# Shaping a minibinder against an L,D-transpeptidase domain

The binder covers two exposed strand edges, with their neighbouring loops and hydrophobic side chains, on an L,D-TPase catalytic domain-containing protein from Cyanophyceae.

Target sequence: MNSPSSQLPVITPEKPLPDVITPGKQPPQTTPPENATFTIRLVVKRRKRKVVVYRGQEILATYPIAVGKPGWETPLGNFRVFNMEKDPIFKSFKTGKMIPPGPENPLGNRWIGIWTDGKTQLGFHGTNQEYLIGKAVSHGCIRMRNRDVMALYELVTIGTHVTVEP

Starting 76-residue minibinder: QKLTEEQKEYLRKRFGKDVEPMIEAVDKGYTSYIINVPEDPTEEQLKLFNKYNEMWLIFAEIAPGFRIIFMNRPKV

The binder's first strand pairs with the target backbone from I89 to F93, and its second with target Q121, while its third helix lies over target F93. Each step makes one or two replacements in the best design so far and is compared with it. The structures and binding effects, however believable, are computed rather than measured.

## Step 1: R73->W

The binder loop replacement R73->W ranks far lower. Arginine only grazes target W72 and L122, yet with tryptophan the binder cannot be placed reliably. Such light contacts do not explain so large a loss. R73 stays.

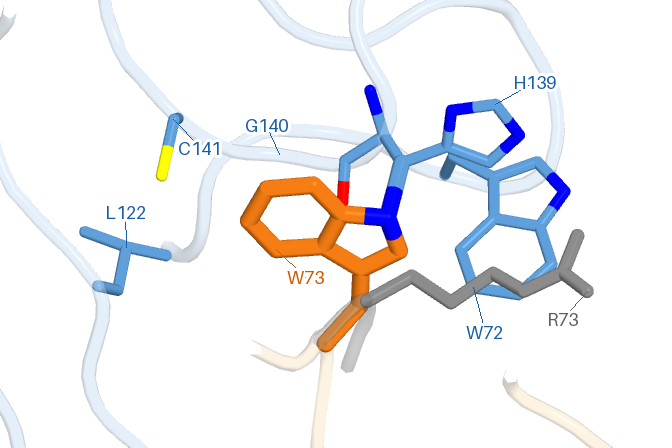
R73->W near target W72, L122 and H139, with the old side chain gray, the new one orange and target residues blue. These views use one predicted model apiece and draw its polar contacts as dashes; the text goes by what most predictions agree on, which may be fewer bonds.

## Step 2: S32->R and R67->Y

Together, S32->R in the binder's first strand and R67->Y in its second are predicted to weaken binding greatly. Both original residues meet target E85, R67 through a salt bridge, and the variant has no dependable binding mode. Losing that charge pair or crowding the strand could be responsible, but the effects cannot be separated. Neither replacement is kept.

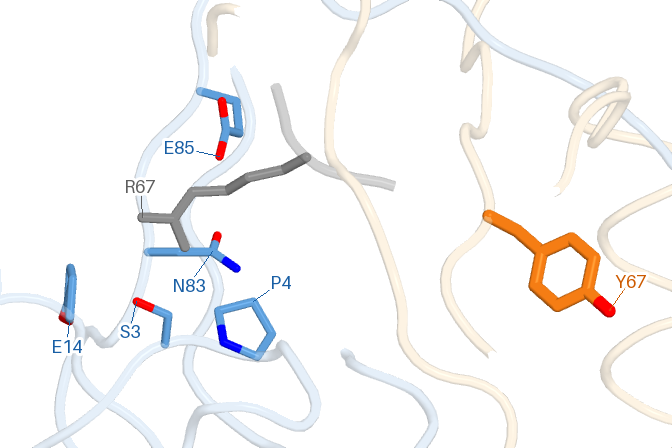
R67->Y near target N83 and E85, with the variant laid onto the earlier pose.

## Step 3: E39->Y

With E39->Y in the loop after the binder's first strand, predicted affinity is much lower. Glutamate rests against target W72 and hydrogen-bonds to it; tyrosine yields no convincing complex. The rigid ring may fit poorly here, and E39 remains.

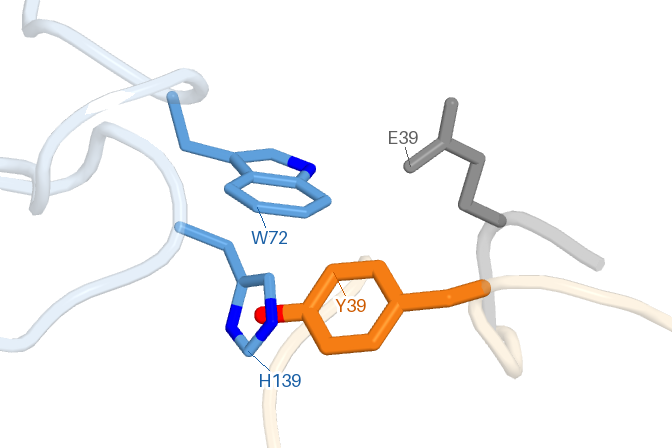
E39->Y beside target W72 and H139, with the variant laid onto the earlier pose.

## Step 4: I69->Y

I69->Y, in the binder's second strand, is expected to hurt badly. Isoleucine sits among target E85, W111 and Q121, a space that may be too tight for tyrosine. The variant's placement is uncertain, and the starting design stands.

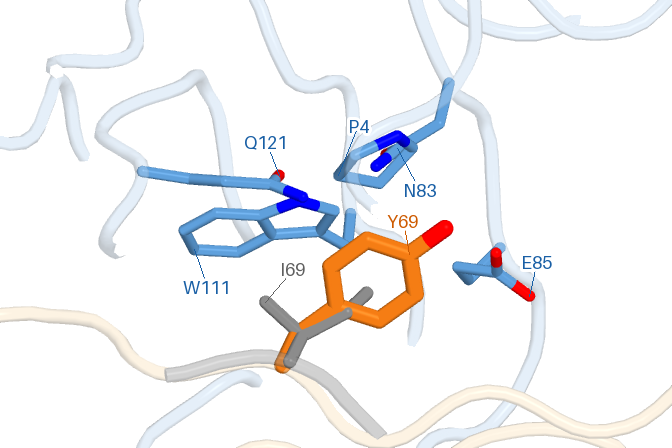
I69->Y among target E85, W111 and Q121, with the variant laid onto the earlier pose.

## Step 5: Y33->V

Y33->V, in the binder's first strand, is expected to help greatly. Tyrosine spans target I89, K91 and M98, whereas valine touches only I89. Other binder residues gain contacts: P21 reaches M98, Y52 reaches K91, and S32 hydrogen-bonds to E85. A small side chain well suited to strands probably lets its neighbours settle closer. V33 is carried forward.

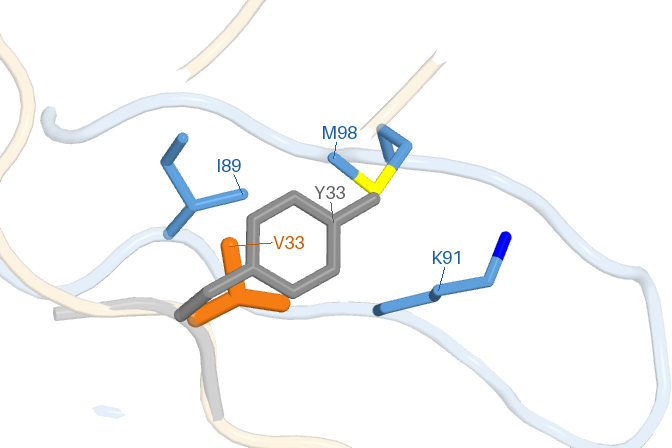
Y33->V beside target I89, K91 and M98.

## Step 6: M22->F and F49->W

The design with M22->F in its second helix and F49->W in its third ranks higher. F22 lies against target K91, which methionine hardly reaches, and W49 keeps target F93 while adding T120 as the binder shifts. Larger rings may fill the interface better, though neither replacement can be credited alone. Both are kept.

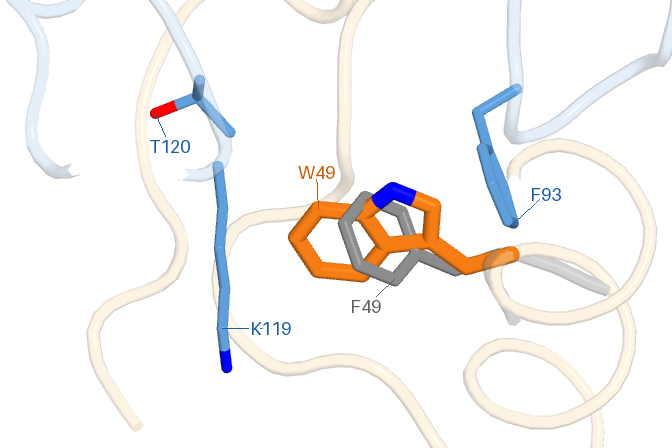
F49->W near target F93, K119 and T120.

## Step 7: E39->L

The binder loop replacement E39->L is predicted to strengthen binding. Leucine keeps the contact with target W72 but gives up glutamate's packing and hydrogen bond with H139. The binder moves, bringing its N53, M71 and N72 against target K119, C141 and W115, respectively. Binder N36 loses a backbone bond to K91, and W49 leaves T120.

Leucine may suit the tryptophan surface without the bulk of tyrosine, although step 3 uses a different background. L39 joins the best design so far.

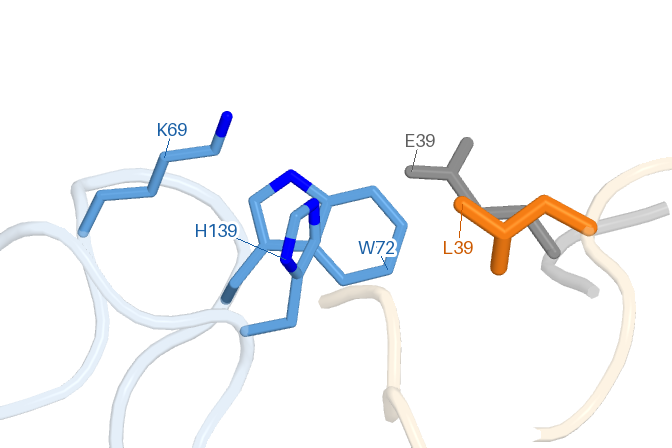
E39->L near target K69, W72 and H139.

## Step 8: V33->W

V33->W in the binder's first strand ranks far worse. Tryptophan adds target K91 to the I89 and M98 that valine now touches, but the binder shifts, and its P21, F22 and N53 lose M98, K91 and K119. Like the original tyrosine, a large ring here appears to gain contacts at the helices' expense. V33 is retained.

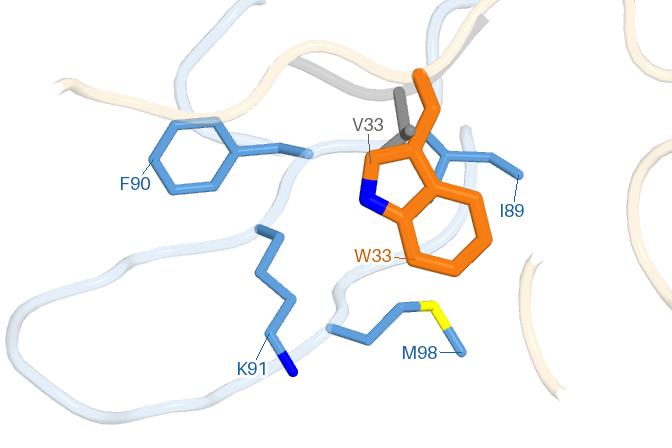
V33->W beside target I89, K91 and M98.

## Step 9: W56->R

Predicted affinity is about the same after W56->R in the binder's third helix. Tryptophan skims target G118, and arginine only brushes target I21. As the binder repositions, gains such as its L39 meeting H139 seem to offset losses such as its M71 leaving C141. The replacement is not kept.

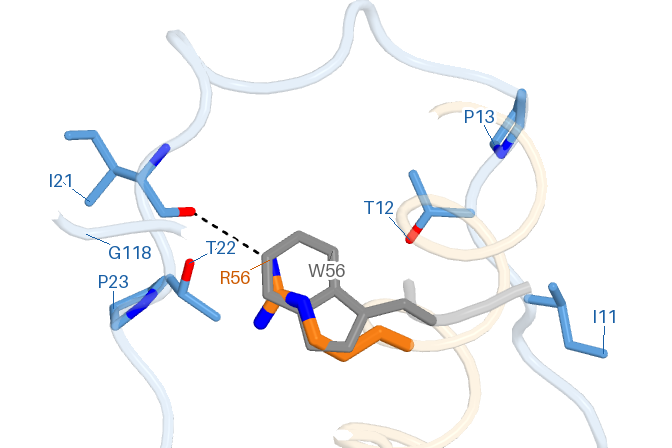
W56->R near target I21 and G118.

## Step 10: L48->M

L48->M, also in the binder's third helix, leaves the ranking essentially unchanged. Both side chains rest on target F93, suggesting that either medium-sized hydrophobic residue serves. L48 stays.

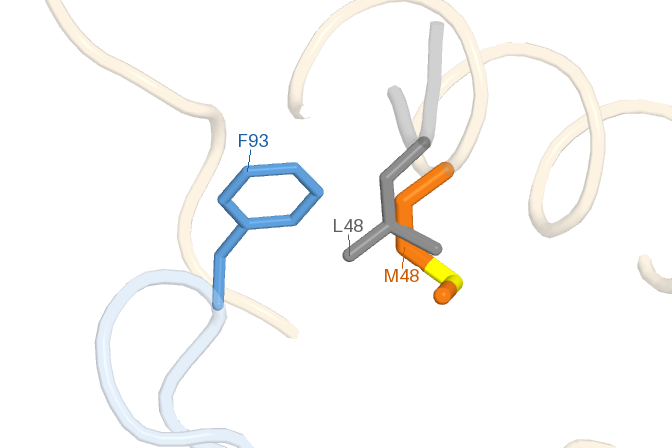
L48->M beside target F93.

## Step 11: N36->D and N72->Y

Combining N36->D in the binder's first strand with N72->Y in its terminal loop lowers predicted affinity. D36 preserves asparagine's contacts and adds a backbone bond to target K91. Y72 still lies against target W115, T120 and L122 but loses the hydrogen bonds to D117 and T120, while binder K75 leaves target W72. The lost polar bonds are a likely cause, though this pair alone cannot establish it. Both replacements are dropped.

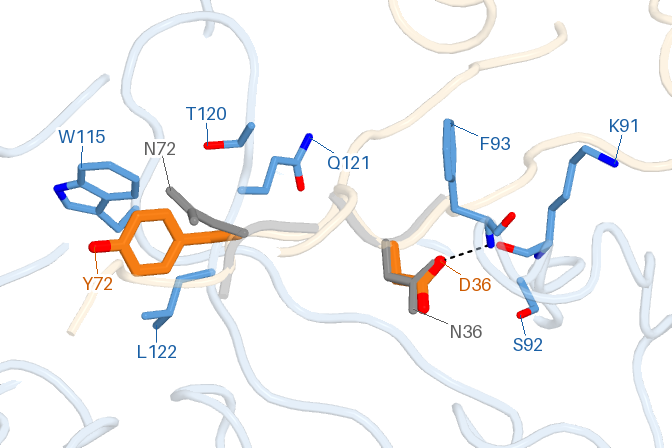
N72->Y and N36->D with target K91, F93, W115, T120 and L122.

## Step 12: S32->W

S32->W in the binder's first strand is predicted to weaken binding sharply. Serine hydrogen-bonds to target E85 while its backbone pairs with I89. With tryptophan, no trustworthy arrangement emerges. As with arginine in step 2, a large side chain may obstruct strand pairing. S32 remains.

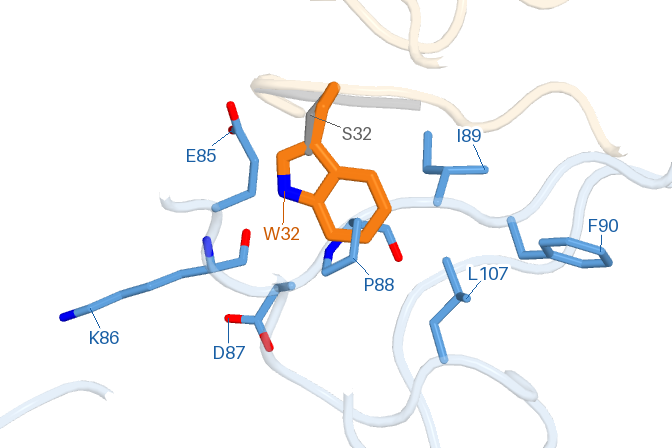
S32->W near target E85, P88 and I89, with the variant laid onto the earlier pose.

## Step 13: Q45->I

The variant with Q45->I in its third helix ranks much lower. Glutamine contacts target F93 and, in the starting design, also hydrogen-bonds to its backbone. Isoleucine leaves the binding mode unresolved; its branched, nonpolar side chain may suit this helical site poorly. Q45 is retained.

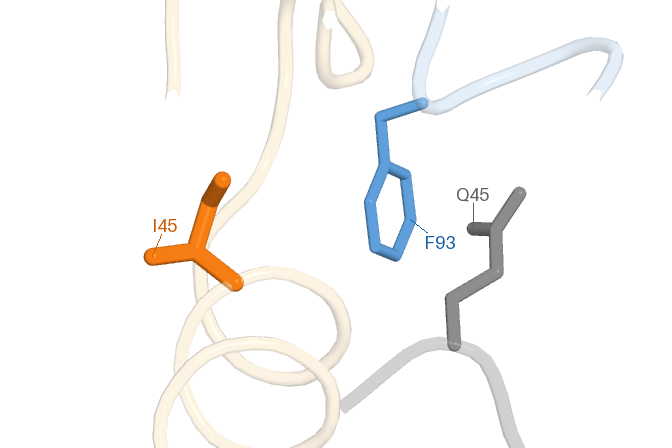
Q45->I beside target F93, with the variant laid onto the earlier pose.

## Step 14: N72->I

Predicted affinity is far lower with N72->I in the binder's terminal loop. Asparagine hydrogen-bonds to target D117 and T120 and pairs with the Q121 backbone. Isoleucine instead lands on target P75 and F79, and the shifted binder loses contacts with E85, F93 and G71. Asparagine's polar side chain probably anchors this loop, and it stays.

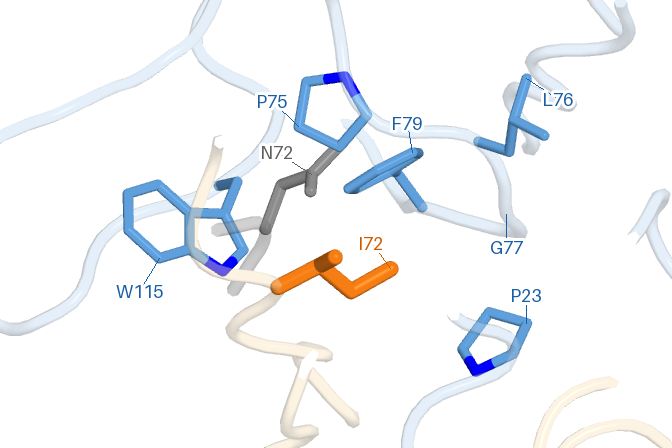
N72->I near target P75, F79 and W115, with the old binder laid onto the new pose.

## Step 15: L57->I

L57->I in the binder's third helix is expected to make little difference. Neither residue touches the target consistently, which fits a neutral result. L57 remains.

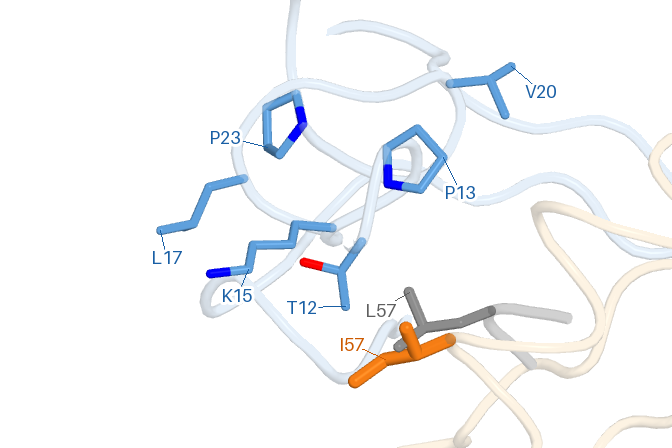
L57->I with target P13, L17 and V20.

## Step 16: N36->I

N36->I in the binder's first strand is expected to hurt severely. Both residues touch target F90, and isoleucine pairs with the backbone at K91 and F93, but its side chain cannot hydrogen-bond. The binder shifts: its W49 gains T120, while V37 loses T120 and N53 loses K119. Polarity here may help set the binder's position, though the contacts only partly explain the loss. N36 stays.

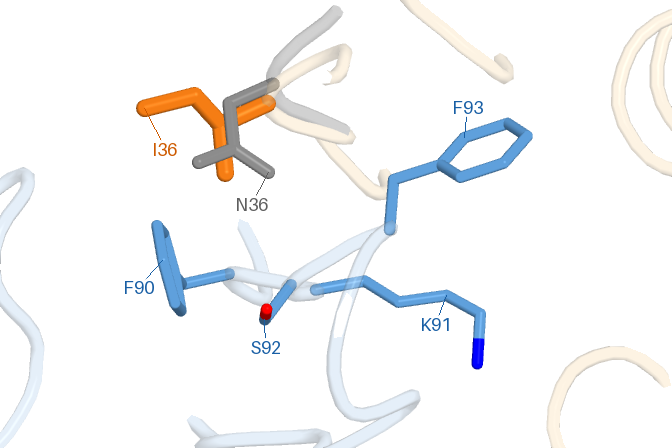
N36->I beside target F90, K91, S92 and F93.

## Step 17: N36->D

On its own, the binder replacement N36->D ranks about level with the best design so far. Aspartate, similar in shape to asparagine, keeps the contact with target F90 and the hydrogen bond to the F93 backbone. This points to N72->Y as the source of the loss in step 11. The replacement is not adopted.

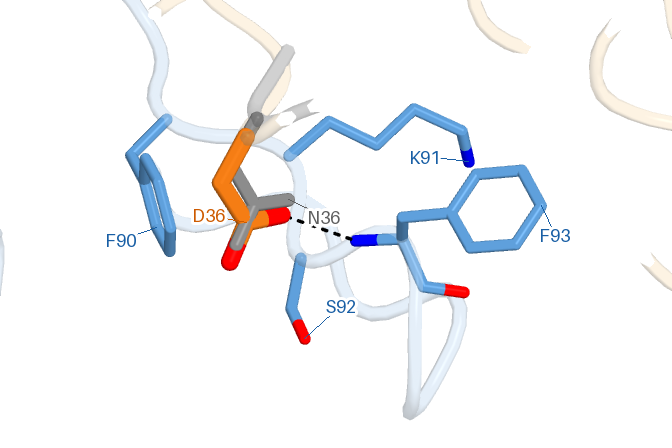
N36->D beside target F90, K91, S92 and F93.

## What this target wants from a binder

The best design overall comes from step 7 and carries M22->F, Y33->V, E39->L and F49->W. It ranks far higher than the start, with a confidently predicted interface.

Final sequence: QKLTEEQKEYLRKRFGKDVEPFIEAVDKGYTSVIINVPLDPTEEQLKLWNKYNEMWLIFAEIAPGFRIIFMNRPKV

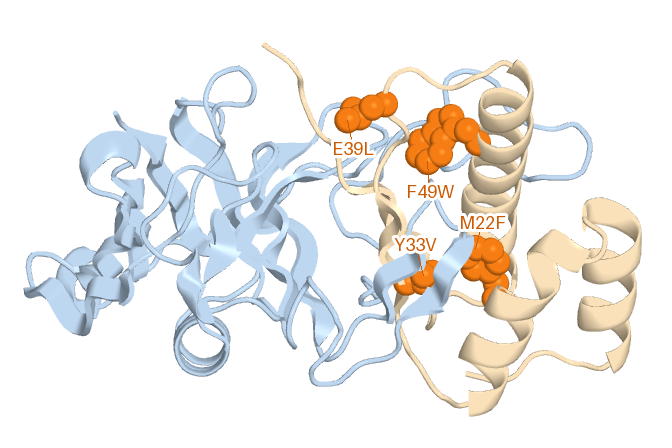
The final complex, with the target pale blue, the binder pale orange and side chains that differ from the start as orange spheres.

The predictions favor backbone pairing along both target strand edges, through binder residues 32 and 34 on one side and 70 and 72 on the other. Hydrophobic binder residues I34 and M71 support this by covering target L107 and W111. A compact valine at binder position 33 appears to leave room for the helices, and leucine at 39 suits target W72. Aromatic residues at binder positions 22 and 49 are favored as a pair.

Small polar side chains are preferred at three binder sites: serine at 32, which joins R67 at target E85; asparagine or aspartate at 36; and asparagine at 72, facing target D117 and T120. Binder Q45, I69 and R73 are best retained, whereas positions 48, 56 and 57 tolerate the replacements tried.

The predictions disfavor large rings at binder positions 32, 33, 39, 69, 72 and 73, and isoleucine in place of the amides at 36, 45 and 72. They favor side chains that let the whole interface settle, even when those side chains touch less of the target themselves.